User: Which surface does this 83-residue minibinder cover on its target, an HTH gntR-type domain-containing protein from Actinocatenispora?

Target: MEAVPDIEVPKWEQIALDVEKQIRSGAYQPGQRVMSENTIAQAYGVARGTARRAIAGLVEWGMVRVRPRQGVYAAPRESWRKPA

Starting binder: EIELEVKDVDSESATVIFKFKNKKGKKITMAAVFKRQEGSNYEFYLLNPLFISEEDLEEFKKAFEKFMKNGSKFKKLMKKLLQ

Backbone model:
């Protein structure tokens, strides 16, 4: 009988939460460039697909916006999801 | 020994990747965001070591202390960031 819960947040979500914390703390201001996909992959030691998924999650949460050929930017505060 | 690489530099911040090899030869990376403050100061924001074992983190902390006491690489980094 398996009784031990394994509560494991996916790596992409853990990364996205950490970046969200950086934005909410003011490390990145609205309109400021955040880490690129490649930099996230290097910084957290994960595959590029994991970093790409983290960025997609941040977009879904209203925390960042992607500007084609320019990068990923912290979104206006109006779009941020409510704090947990 | 810690190697560093500066990434995603803009007028307000830079991301610094700190790389080292643990005792077993495995590459470990840590990262920090340096945010420009007034008066040539920086606020330092270390990213959480989400996927690093406690043993590797301890080894990193020891290497990082030596790196910080060695002034040449750190001074060079700070000069770049203060421009």
């Amino acid at each position: 009988m398996e009784a031990v819960p394994d509560i494991e947040v996916p790596k992409w979500e853990q990364i996205a939460l950490d970046v969200e914390k950086q934005i909410r703390s003011g490390a990145y201001q609205p309109g400021q460039r955040v880490m690129s996909e490649n930099t996230i992959a290097q910084a957290y030691g994960v595959a590029r697909g994991t970093a790409r998924r983290a960025i997609a999650g941040l977009v879904e949460w209203g925390m960042v916006r992607v500007r084609p050929r320019q990068g990923v930017y912290a979104a206006p505060r109006e779009s941020w999801r409510k704090p947990a | 020994e810690i190697e560093l690489e500066v990434k995603d530099v803009d007028s307000e911040s830079a991301t610094v990747i700190f790389k080292f090899k643990n005792k077993k030869g495995k590459k470990i990376t840590m990262a920090a965001v340096f945010k420009r403050q007034e008066g040539s100061n920086y606020e330092f924001y270390l990213l959480n070591p989400l996927f690093i074992s406690e043993e590797d983190l301890e080894e990193f902390k020891k290497a990082f202390e030596k790196f910080m006491k060695n002034g040449s690489k750190f001074k060079k980094l700070m000069k770049k960031l203060l421009q």

Reply: Its strands and loops cover target helix residues including Q14, D18, T39 and Y44, and target loop residues including A27, Q32 and M35. All structures and outcomes here are computed rather than measured, and may be mistaken.

User: What is the net effect of E5R+D8L+E12G+Y45V on binding?

Reply: A predicted loss. Loop residue D8 originally hydrogen-bonds to target S36 and T39, which leucine's side chain cannot do. That may matter, but the mutant cannot be placed reliably.

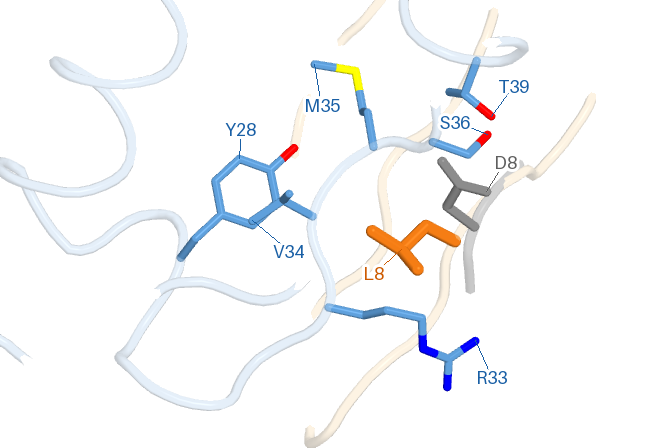
D8L near target S36 and T39, with the old side chain gray, the new orange and target residues blue. These views use one predicted model apiece and draw its polar contacts as dashes; the discussion ignores those that don't recur across predictions.

User: Would S13I+I17E+Y45S beat the starting design?

Reply: Probably not; it is predicted to fall far short. The original strand residues touch target Q32, A43 and A27, respectively. Losing hydrophobic packing could hurt, though the new arrangement is uncertain.

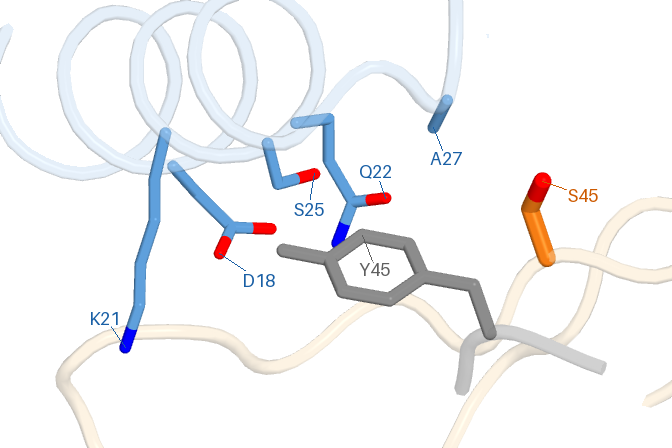
Y45S near target Q22 and A27.

User: Is L50N+Q83R better, worse or tied?

Reply: A predicted tie. Loop residue 50 gives up packing against target Q14, I15 and Y44, suggesting leucine is dispensable there. Residue 83 makes no lasting contact.

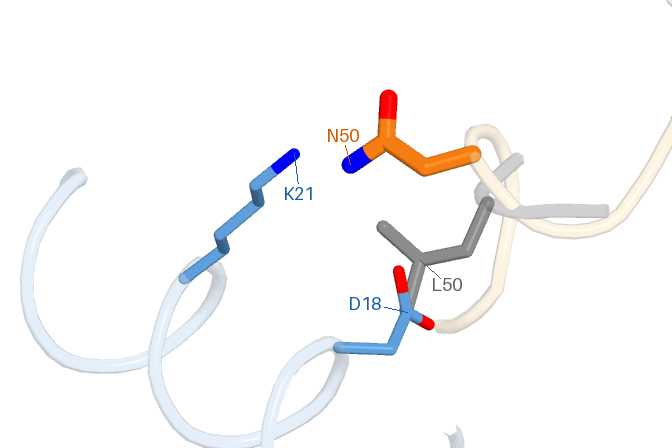
L50N near target D18 and K21, with the old binder overlaid on the new pose.

User: Is I17L+K35R a stronger binder?

Reply: Yes, stronger as modelled, and it becomes the best design so far. On the strands, L17 adds target Q42 to its packing against target A43. R35 trades a hydrogen bond to target G26's backbone for one to target Q32, and touches target Q29. Either mutation could be responsible.

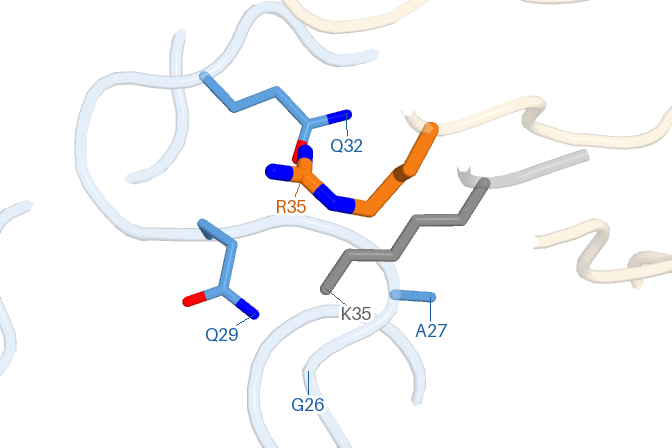
K35R near target G26, Q29 and Q32.

User: Does adding D10E+R35M make a poorer binder?

Reply: Yes, far poorer by prediction. Loop residue 10 swaps its hydrogen bond from target R33's backbone to target Y73. M35 touches target Q32 but loses arginine's hydrogen bond. Both original bonds may matter.

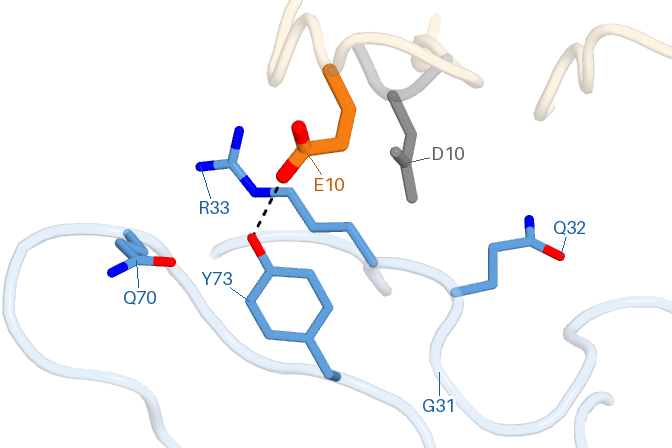
D10E near target R33 and Y73.

User: Does S13T+V33H+L57V improve or worsen binding?

Reply: It improves predicted binding, and all three carry forward. Strand residue H33 keeps valine's packing against target Y28 and adds hydrogen bonds to that tyrosine and target A27's backbone, plausibly offsetting residue 13's lost bond to target Q32. Helix residue 57 stays off the interface.

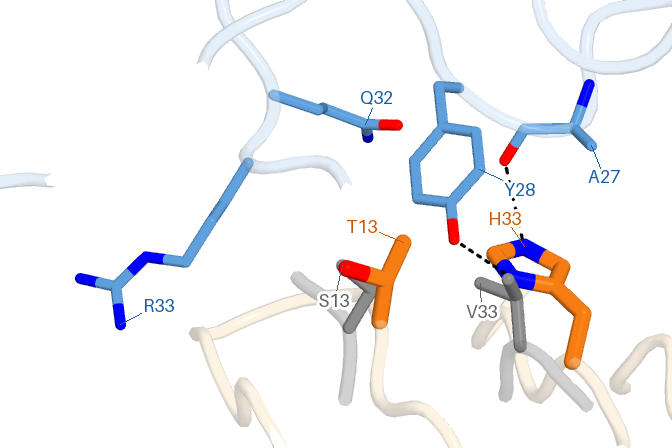
V33H and S13T near target A27, Y28 and Q32.

User: What does A14V+Y45T do overall?

Reply: It gives a net loss in computed binding. Strand residue 45 loses its light touch on target Q22 and A27, while residue 14 has no stable contact either way. The cost may be indirect, since D10 and H33 lose bonds to the target backbone.

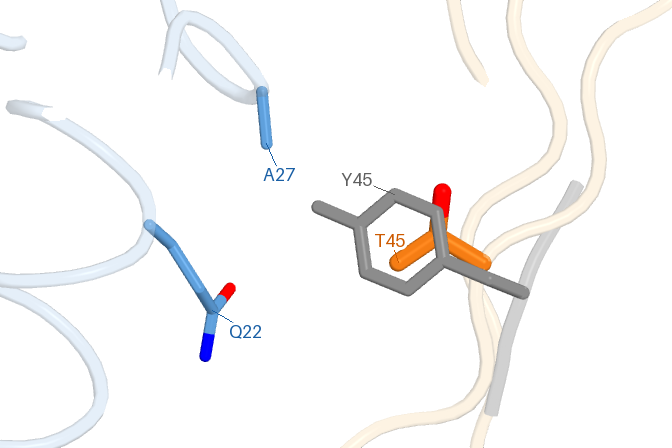
Y45T near target Q22 and A27.

User: If built, would A31W+E43W beat the best design so far?

Reply: Probably not; much weaker binding is expected. Strand residue 31 expands from target A43 to target Q22, M35 and Y44, but L47 loses target M35, suggesting crowding. Binder residue 43 stops grazing target A27.

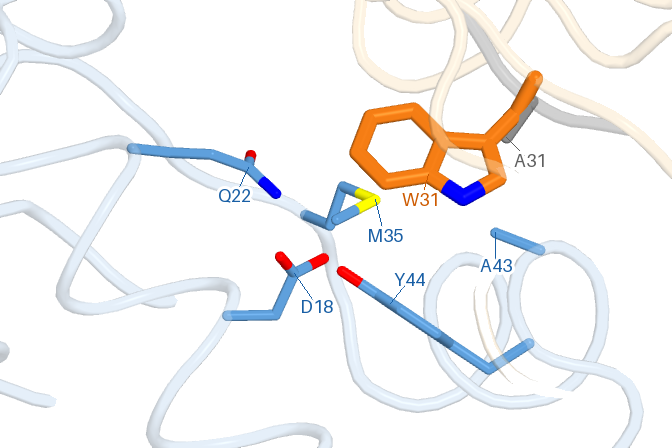
A31W near target Q22, M35, A43 and Y44.

User: How would you tag K7A+T13S+S40G: better, worse or tie?

Reply: Worse, by prediction. Strand residue 7 loses its hydrogen bond to target N38, residue 13 loses faint contacts, and H33 loses its bond to target Y28. Loop residue 40 remains off the interface. No single cause is isolated.

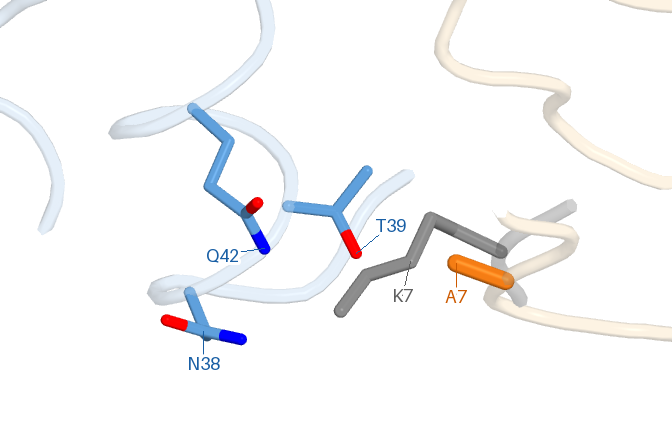
K7A near target N38 and T39.

User: Does D8F+T15N bind more strongly?

Reply: No, its modelled binding is far weaker. F8 loses aspartate's hydrogen bonds to target S36 and T39 and finds no steady replacement, suggesting this polar site wants a small acceptor. Strand residue N15 gains a bond to target Y28 but leaves target T39.

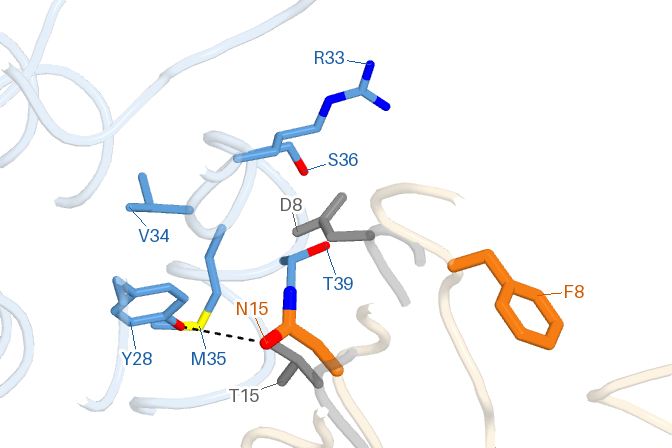
D8F and T15N near target Y28, S36 and T39.

User: Is K7F+L47Y a poorer binder?

Reply: Yes, much poorer as computed. F7 loses the bond to target N38. Loop residue 47 spreads from target M35 to target Q22, Y28 and Y44, but D10 and H33 each lose a hydrogen bond. The larger rings may disturb the fit.

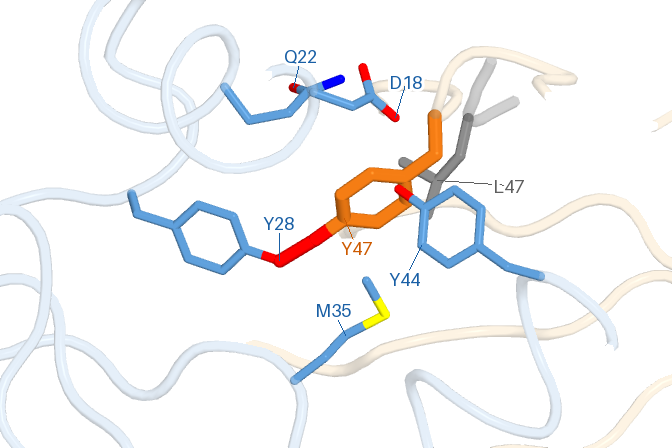
L47Y near target Q22, Y28, M35 and Y44.

User: Does K7A+E12D+T29I+L50S help or hurt?

Reply: It helps predicted binding, giving a new best design so far. S50 exchanges hydrophobic packing for a hydrogen bond to target D18, and strand residue I29 settles against target Q42. These gains may outweigh the bonds that residues 7 and 12 lose to target N38 and Q32.

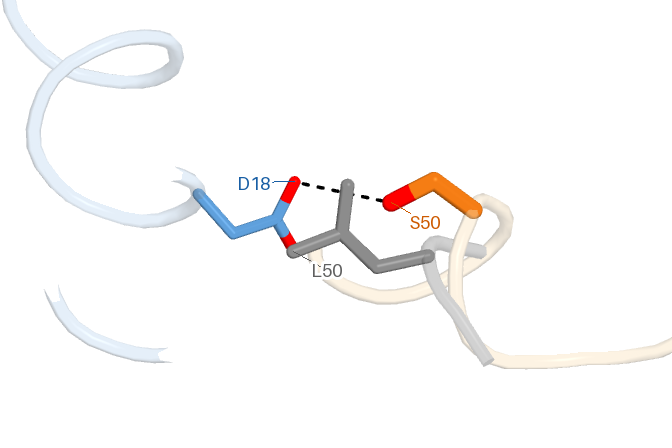
L50S near target D18, with the old binder overlaid on the new pose.

User: What is the net effect of V9I+D10Q+F51L?

Reply: A large predicted loss. In the loops, L51 keeps target I15 and Y44 but loses target Q14 and D18, perhaps lacking the ring's reach. Residue 9 loses its backbone bond to target R33, although Q10 gains a bond to that residue.

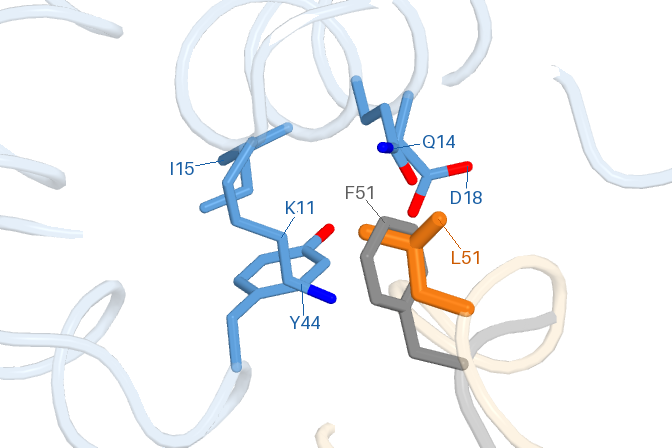
F51L near target Q14, I15, D18 and Y44.

User: Would I29T+H33K+R35K outperform the best design so far?

Reply: Probably not; this mutant is expected to trail badly. T29 still touches target Q42, and K33 still bonds to target Q32. K35, however, loses hydrogen bonds to target G26, A27 and Q32, suggesting lysine cannot replace arginine's branched array of donors.

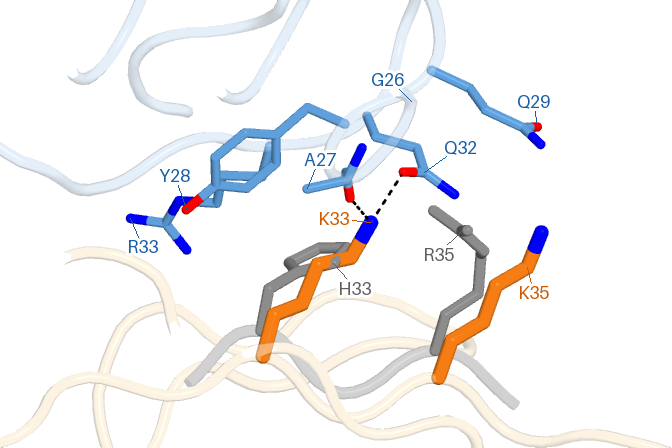
H33K and R35K near target G26, A27, Y28 and Q32.

User: Better, worse or tie for E1G+T13S+H33L+E58K?

Reply: A computed tie, so none is kept. L33 retains packing against target Y28, while residues 13 and 33 both lose target Q32. Packing may therefore matter more than histidine's bond. Residues 1 and 58 lie outside the interface.

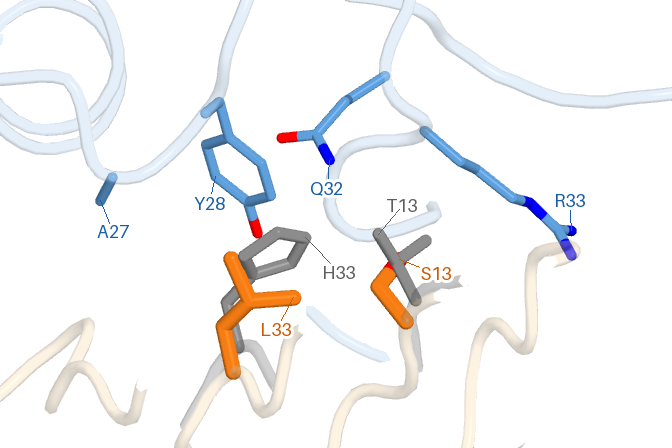
H33L and T13S near target Y28 and Q32.

User: Is the L4G+Q37L mutant stronger?

Reply: Yes, it is predicted to be stronger, and both mutations are kept. Neither strand position holds a target contact before or after. L17 gains target T39 and E5 loses its bond to target Q42, which does not clearly explain the improvement.

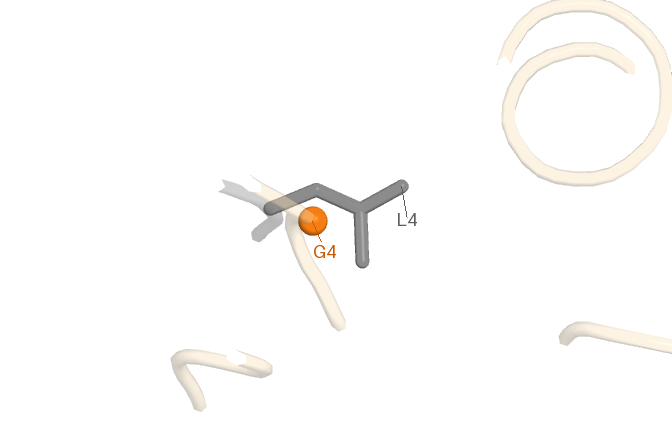
L4G, with no target residue close enough to draw.

User: Does T15I+R35E+L47F bind more poorly?

Reply: Yes, far more poorly by prediction, with no dependable pose. Beforehand, T15 touches target T39, L47 fits against target Q22, Y28 and M35, and R35 donates hydrogen bonds to target A27 and Q32. Glutamate cannot donate these, and phenylalanine may crowd its site.

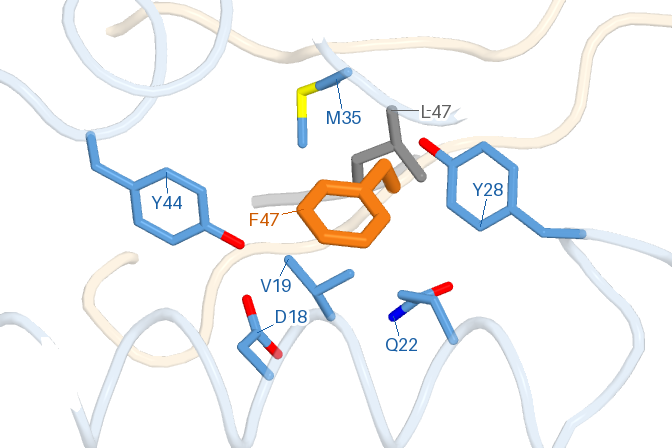
L47F near target Q22, Y28 and M35.

User: Which design is best overall?

Reply: The one combining I17L+K35R, S13T+V33H+L57V, K7A+E12D+T29I+L50S and L4G+Q37L. Its predicted binding is far better than the start's, and its interface is confidently modelled.

Final binder: EIEGEVADVDSDTATVLFKFKNKKGKKIIMAAHFRRLEGSNYEFYLLNPSFISEEDVEEFKKAFEKFMKNGSKFKKLMKKLLQ

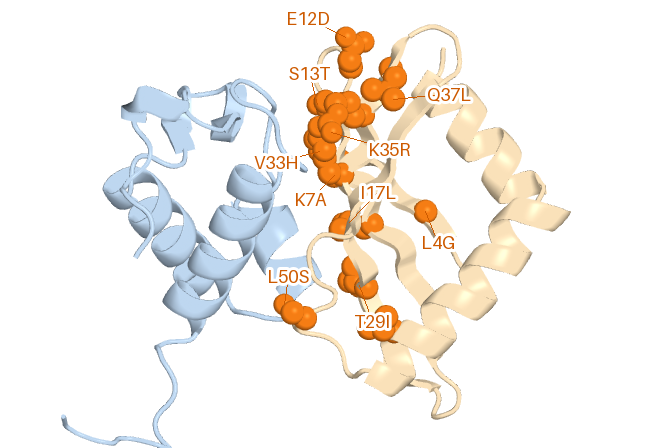
The final complex, with the target pale blue, the binder pale orange and mutated side chains as orange spheres.

User: What does this target want from a binder?

Reply: The predictions favor two polar anchors: a small acceptor, D8, that bonds to target S36 and T39 and forms a salt bridge with target R33, and a branched donor, R35, for target A27 and Q32. V9 and D10 also hold target R33.

They favor fitted hydrophobic packing too: L17 and I29 against target Q42, L47 against target Y28 and M35, and aromatic F51 against target I15 and Y44. Position 33 accepts histidine or leucine against target Y28, and position 50 can be small and polar beside target D18.

They disfavor hydrophobic replacements for D8, replacing R35, shrinking Y45 or F51, and large rings at binder positions 31 and 47, even when these add contacts. Because the mutations come in groups, each preference remains an inference.